# Substitutions in a nanobody directed at a PemK/MazF family toxin

The starting design is a 123-residue nanobody (VHH), modelled against a bacterial PemK/MazF family toxin from a type II toxin-antitoxin system. All structures and binding outcomes described here come from prediction rather than experiment.

Target sequence: MIHQGDIILVDLNPVKGHEEGKKRPVLVVSNDDFIKFTRNLVKLVPISSTKNDFPLHIPLPKSLKTKGVVLTQHERTVDINARGYRFIEKVPDDFLNKVITILKTMY

Starting nanobody, numbered sequentially: QVQLQESGGGLVQAGGSLRVSCAASGRLDDDDTMAWFRQAPGKEREFLAAMYDKDNIDYGDSVRGRFTISRDYAKNSVDLQLDGLRPEDTAVYYCAAAEGYISADDISEYEYWGQGTQVTVSS

A model of the two together, with the target as the first chain:
């Protein structure tokens, strides 16, 4: 079962333009109620090693297996059952809250 | 602390196949990322393929469907099968590795690099 705060590996293709594609680590940001009620639609943000001088790029904690920054400007909704995924790890709650706070600034 | 050694490069005719291999010495874990890049003369290093684990593989757009990455955990090696070779595939092919899960197309995240092996495709 996929949960908010999970880092998972997902193939994000197909994409267009500036969208983040390819198979890559992503952070699940939708809460568990949303995922359940939508039958596994998932809101996610991709992870990349892109430079950190942009305010919407949030560096992952150094303690994680996954390295890079969360790209909050590239939030996507996908059907995770159709794409498939592999679980990597869960982020600390304080990091998740930081990401969610920044995402809320866009709505 | 990890050393990577590529082998298997050489001269091959267009339409042919070649297998390049990367042997790792030292400590690489099952959840380390291993990848192949290439660099043609006068060009930047290009991402070809990465293996996070046996079930999680990514390919660059220019080689999807022609190249196949595989990993032999017993031999601690990663191989790239090059099929349908074209003269534009002529390059030095590099093996790379990083601890943990990274974005595979980010060349700056790879901690360990081999010396490269030359692949030359004649017309």
């Amino acid at each position: 079962m996929i949960h908010q705060g999970d880092i998972i590996l997902v193939d994000l293709n197909p994409v267009k333009g500036h969208e983040e594609g390819k198979k890559r680590p992503v952070l699940v940001v939708s809460n568990d109620d949303f995922i359940k009620f939508t039958r596994n639609l998932v809101k996610l943000v991709p992870i990349s090693s892109t430079k950190n001088d942009f305010p919407l790029h949030i560096p992952l904690p150094k303690s994680l297996k996954t390295k890079g920054v969360v790209l909050t400007q590239h939030e996507r909704t996908v059907d995770i059952n159709a794409r498939g995924y592999r679980f990597i790890e869960k982020v600390p709650d304080d990091f998740l809250n930081k990401v969610i706070t920044i995402l809320k600034t866009m709505y | 602390q990890v050393q990577l050694q590529e082998s298997g490069g050489g001269l091959v005719q267009a339409g042919g196949s070649l297998r390049v291999s990367c042997a790792a010495s030292g400590r690489l874990d099952d959840d380390d990322t291993m990848a192949w890049f290439r660099q043609a003369p006068g060009k930047e290093r290009e991402f070809l393929a990465a293996m996070y684990d046996k079930d999680n593989i990514d390919y660059g757009d220019s080689v999807r469907g022609r190249f196949t990455i595989s990993r032999d955990y017993a031999k601690n090696s990663v191989d790239l099968q090059l099929d349908g070779l074209r003269p534009e595939d002529t390059a030095v092919y590099y093996c790379a590795a990083a601890e943990g899960y990274i974005s595979a197309d980010d060349i700056s995240e790879y901690e360990y690099w081999g010396q490269g092996t030359q692949v030359t495709v004649s017309s």

The nanobody sits on a largely basic surface of strands and loops. In CDR1, Asp31 forms a salt bridge with target Lys65. In CDR2, Tyr52 and Asn56 rest against target Leu9, Asp53 pairs with target Arg86, and Asp58 hydrogen-bonds to the backbone of target Lys23. In CDR3, Tyr101 makes backbone hydrogen bonds with target Lys65 and Lys67, while Ser103, Asp105 and Asp106 engage target Arg24, Lys22 and Ser49, respectively. Each candidate is built on, and compared with, the best design so far.

## Asp31Glu/Ile57Pro

Asp31Glu/Ile57Pro is expected to reduce affinity. The longer glutamate in CDR1 keeps the charge but loses the salt bridge to target Lys65. The proline in CDR2 gains a backbone hydrogen bond to target Lys23, which isoleucine only grazed. The lost bridge may outweigh this gain, but the two effects cannot be separated.

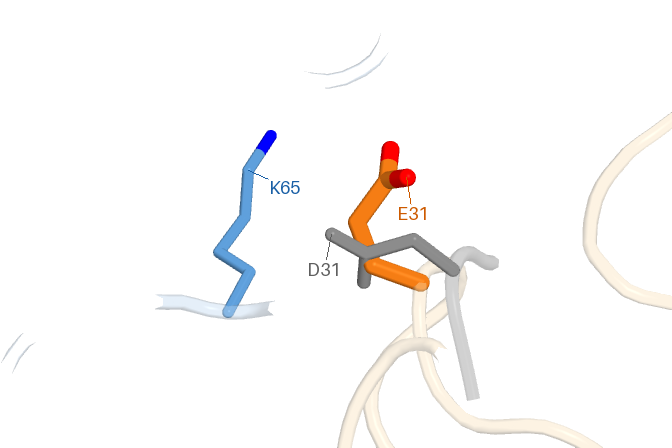
Asp31Glu near target Lys65, with the old side chain in gray, the new one in orange and target residues in blue. Here and below, any dashes link polar atoms that lie close in one sampled model; the description keeps to bonds found in a majority of the models.

## Asn56Gln/Tyr101Glu

A large reduction in affinity is expected from Asn56Gln/Tyr101Glu. Asn56 lay against target Leu9 and Arg86, and Tyr101 against target Ile88, but the candidate cannot be placed reliably. Exchanging an aromatic ring for a charge beside a hydrophobic residue is a plausible cause, although the glutamine may contribute.

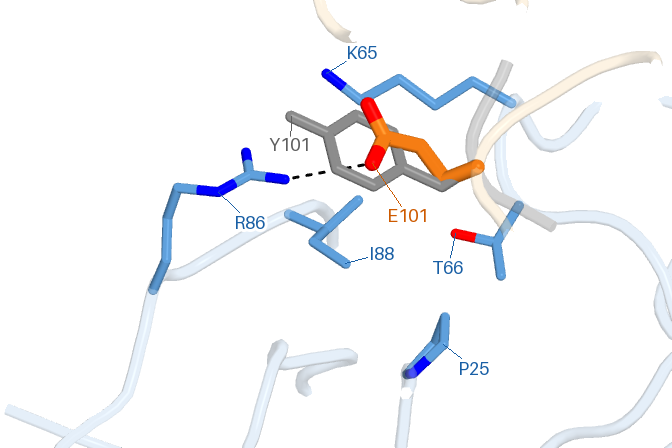
Tyr101Glu with target Pro25, Lys65, Thr66, Arg86 and Ile88.

## Asp58Asn/Ser103Asn

Asp58Asn/Ser103Asn is expected to enhance affinity greatly. The pose shifts, and Asn58 retains the hydrogen bond to the backbone of target Lys23 while leaning on target Lys22. Asn103 lies against target Arg24, to which serine was hydrogen-bonded. Binder Arg64 also reaches target Glu20, and binder Glu109 bonds to the backbone of target Ser49. Neither substitution can be credited alone, and both are carried forward.

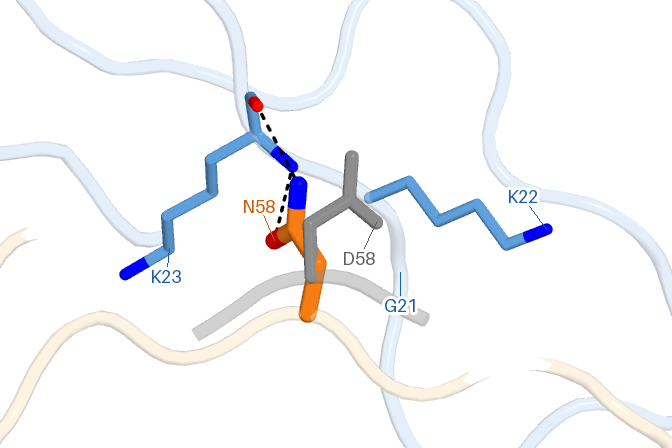
Asp58Asn beside target Gly21, Lys22 and Lys23.

## Tyr52Leu

Tyr52Leu is expected to reduce affinity. In the shifted pose, this CDR2 tyrosine touches target Leu9 and Lys23 and hydrogen-bonds to the latter's backbone. Leucine keeps only the Leu9 contact, suggesting that hydrophobicity cannot replace the reach and hydroxyl of tyrosine.

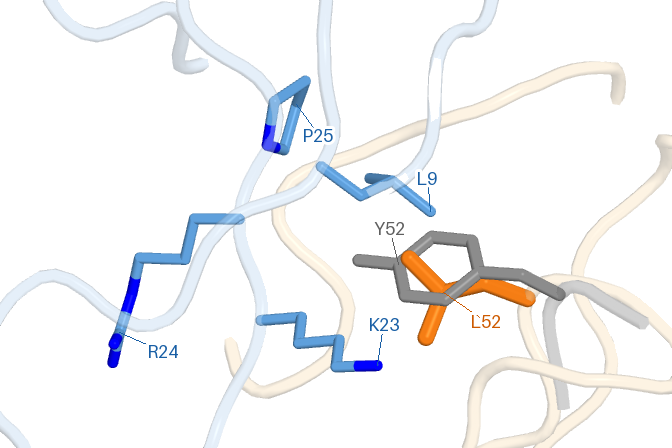
Tyr52Leu with target Leu9, Lys23, Arg24 and Pro25.

## Asp53Trp

With Asp53Trp, expected affinity falls sharply. The salt bridge to target Arg86 disappears and the nanobody adopts a different pose, with tryptophan against target Arg24, Pro25 and Ile47 through Ser49. These new contacts apparently do not compensate for an ion pair that may help orient CDR2.

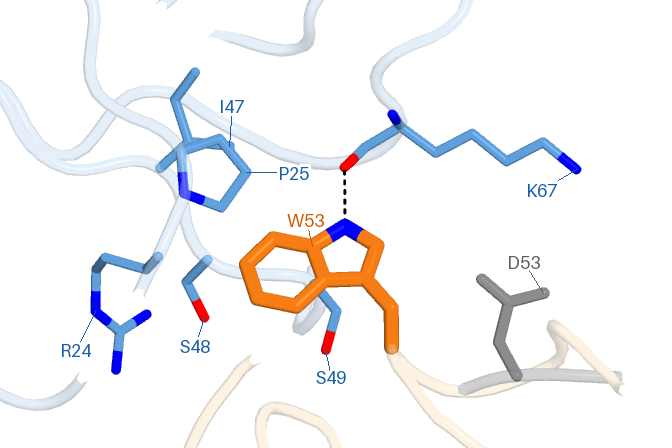
Asp53Trp with target Arg24, Pro25, Ile47, Ser48, Ser49 and Lys67, the old binder laid onto the new pose.

## Tyr101Asn

Tyr101Asn is expected to reduce affinity severely. Besides its backbone bonds, the tyrosine now contacts target Leu9, Lys65, Thr66 and Ile88 and hydrogen-bonds to target Arg86. With asparagine, no dependable pose emerges. A small polar side chain probably cannot cover this partly hydrophobic patch.

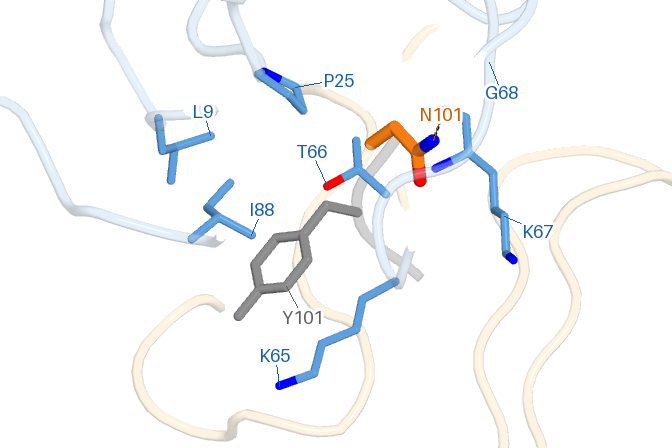
Tyr101Asn among target Leu9, Pro25, Lys65, Thr66, Lys67, Gly68 and Ile88.

## Asn58Thr

Expected affinity drops steeply with Asn58Thr. Threonine only brushes target Gly21 through Lys23 and loses the hydrogen bond to the Lys23 backbone, while binder Asn56 loses its own bond to that lysine. The short, branched side chain seems poorly shaped to maintain this network.

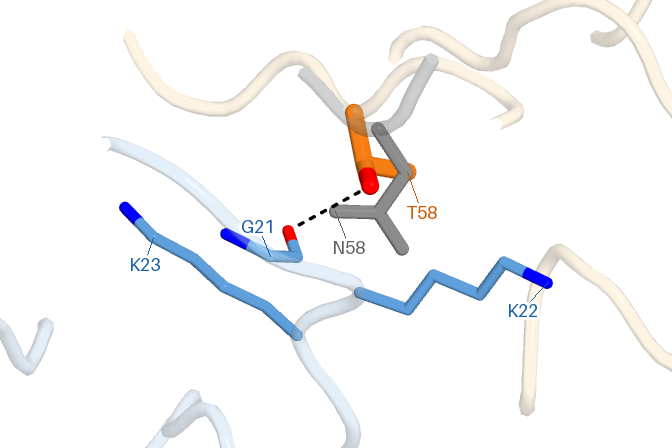
Asn58Thr beside target Gly21, Lys22 and Lys23.

## Ile102Lys

Ile102Lys, in CDR3, is expected to reduce affinity. Both side chains rest against target Lys67, so the contacts alone do not explain the result. Repulsion between the two lysines is a reasonable inference.

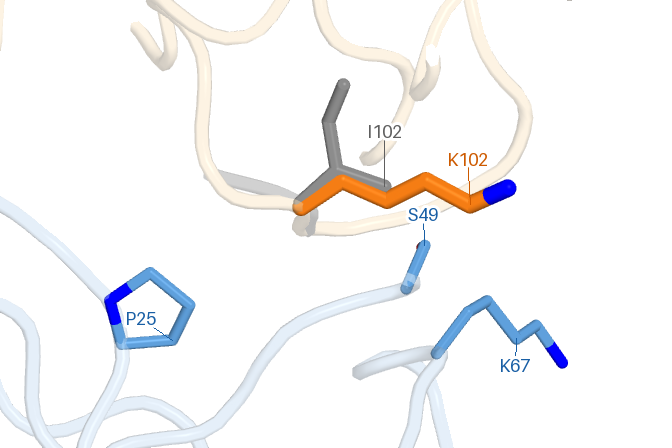
Ile102Lys with target Pro25, Ser49 and Lys67.

## Asn58Glu

For Asn58Glu, the expectation is a large reduction in affinity. Glutamate still touches target Lys22, but the hydrogen bonds from binder positions 58 and 56 to target Lys23 both vanish. Although its charge complements the lysines, hydrogen-bond geometry appears to matter more here.

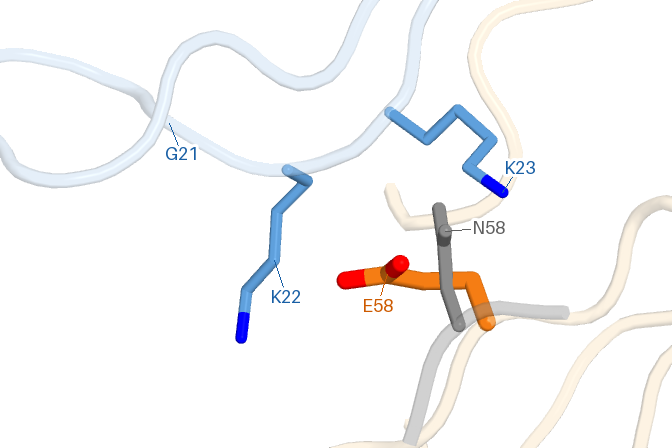
Asn58Glu beside target Gly21, Lys22 and Lys23.

## Tyr59Ile

Tyr59Ile is expected to leave affinity essentially unchanged. The tyrosine skims target Lys22 and the isoleucine skims target Glu20, so this CDR2 position seems peripheral. The substitution is not retained.

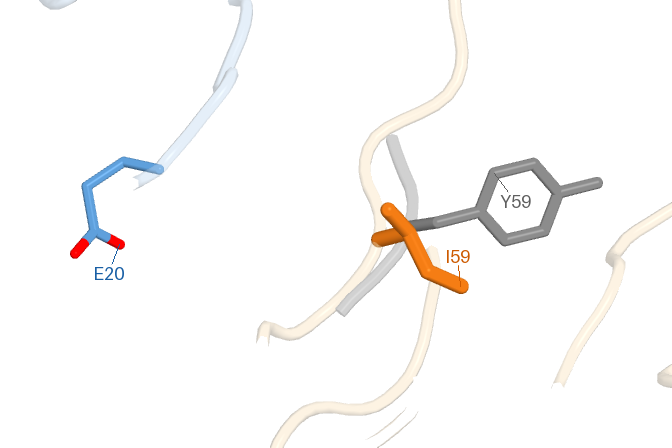
Tyr59Ile near target Glu20.

## Ile57Pro

On its own, Ile57Pro is expected to reduce affinity greatly. Isoleucine has no persistent target contact in this design, and proline only grazes target Gly21. Binder Asp106 gains a bond to target Ser49, but binder Arg64 and Asn103 part from target Glu20 and Arg24. Proline may act indirectly, by constraining the CDR2 backbone.

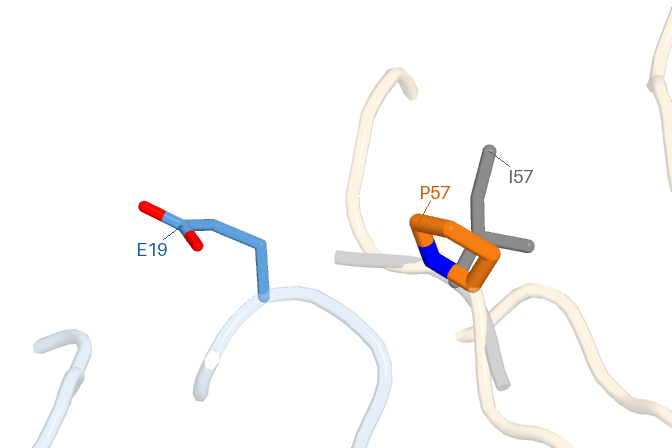
Ile57Pro with target Glu19.

## Asn58Tyr

A steep fall in affinity is expected for Asn58Tyr. The ring keeps contact with target Lys22 but gives up the hydrogen bond to the target Lys23 backbone, probably because it is too long to reproduce it. A new bond from binder Asn103 to the backbone of target Ile47 does not make up the difference.

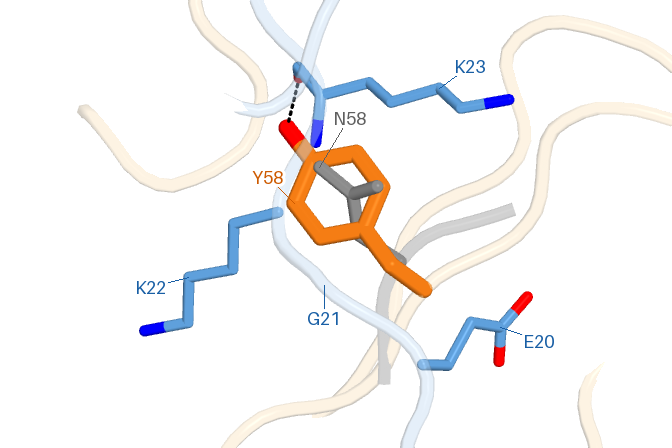
Asn58Tyr beside target Glu20, Gly21, Lys22 and Lys23.

## Ile57Val/Asn58Ser

Ile57Val/Asn58Ser is expected to reduce affinity. Serine preserves the bond to the target Lys23 backbone but loses contact with target Lys22. Valine meets target Glu20, and binder Tyr59 gains a backbone bond with target Gly21. The preserved Lys23 bond may explain why the loss is milder than with threonine, glutamate or tyrosine, though the valine confounds the comparison.

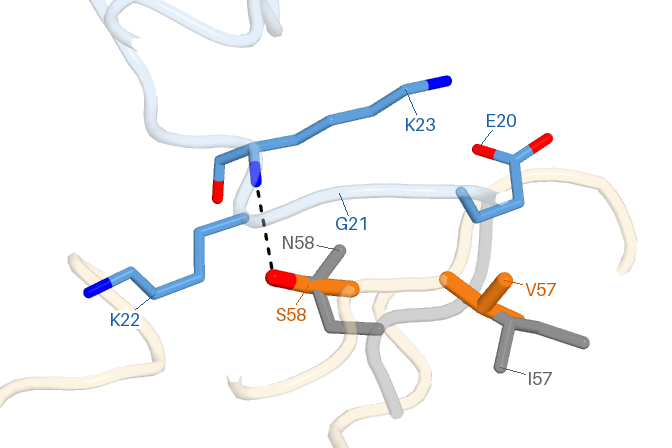
Ile57Val/Asn58Ser with target Glu20, Gly21, Lys22 and Lys23.

## Asp53Tyr

Asp53Tyr is expected to reduce affinity drastically. It removes the carboxylate that pairs with target Arg86, and the candidate finds no reliable placement. As with tryptophan, lost charge, added bulk or both could be responsible.

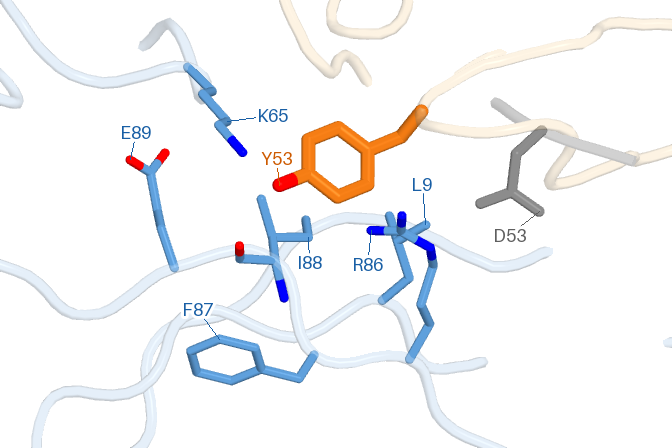
Asp53Tyr laid onto the earlier design's pose, with target Leu9, Lys65, Arg86, Phe87, Ile88 and Glu89.

## Asn103Asp

Asn103Asp is expected to enhance affinity. Whereas asparagine simply lay against target Arg24, aspartate forms salt bridges with target Lys22 and Arg24 and hydrogen bonds with target Ser48 and Ser49. The pose shifts, and binder Asp55 gains a backbone bond to target Lys23 while binder Tyr52 loses its bond there. Since the two side chains are similar in size, the gain probably reflects a charge suited to this basic, hydroxyl-lined site. The substitution is carried forward.

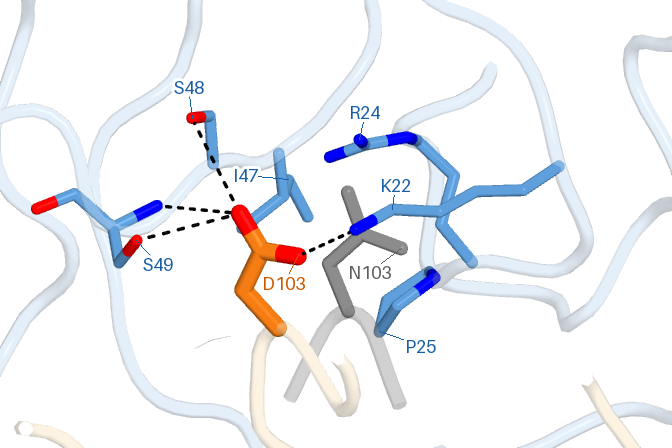
Asn103Asp among target Lys22, Arg24, Pro25, Ile47, Ser48 and Ser49.

## Asp103Met/Asp105Tyr

Asp103Met/Asp105Tyr is expected to reduce affinity substantially. Methionine merely rests against target Arg24, without the aspartate's polar network, and tyrosine touches target Lys22 without a salt bridge. Binder Glu109 also loses its bridge to target Lys51. Removing two acids from CDR3 probably undermines charge complementarity, although their individual shares are unknown.

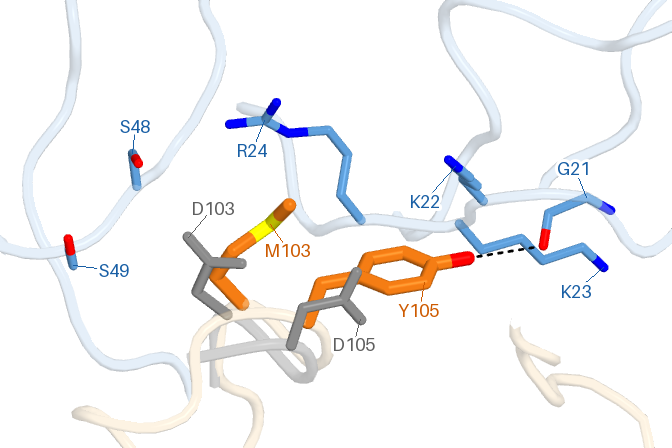
Asp103Met/Asp105Tyr with target Gly21, Lys22, Lys23, Arg24, Ser48 and Ser49.

## The resulting design and the target's preferences

The best design overall differs from the start by Asp58Asn/Ser103Asp. Its interface is predicted with confidence, and its expected affinity is far higher than that of the starting nanobody.

Final sequence: QVQLQESGGGLVQAGGSLRVSCAASGRLDDDDTMAWFRQAPGKEREFLAAMYDKDNINYGDSVRGRFTISRDYAKNSVDLQLDGLRPEDTAVYYCAAAEGYIDADDISEYEYWGQGTQVTVSS

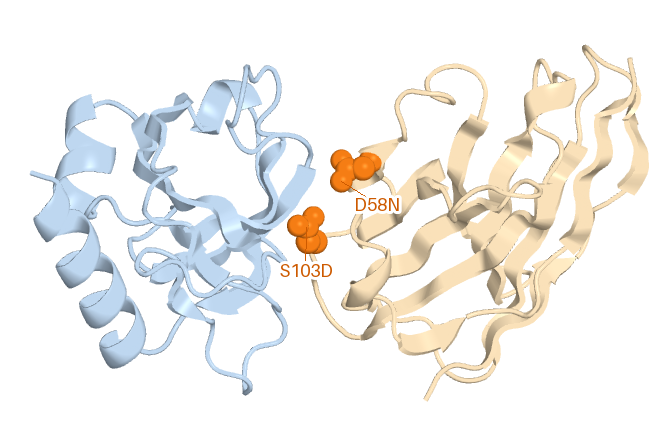
The final complex, with the target in pale blue, the binder in pale orange and the side chains that differ from the start as orange spheres.

The predictions favor a binder that meets this target's basic residues with precisely placed acids. Asp53 pairs with target Arg86, and Asp103 joins target Lys22 and Arg24 while bonding to the neighboring serines. Binder Asp31, Asp105 and Glu109 add salt bridges, though none is tested alone. Tyrosines are favored at binder positions 101 and 52, where they cover the hydrophobic surface around target Leu9 and, for Tyr101, Ile88. Position 58 fares best with asparagine, a compact polar residue that bonds to the target Lys23 backbone.

The changes to avoid, according to the same predictions, are aromatic bulk at binder position 53, smaller replacements for these two tyrosines, proline at 57, lysine at 102 and joint loss of the acids at 103 and 105. At position 58, side chains that forfeit the Lys23 hydrogen bond are strongly disfavored, even when their charge looks suitable.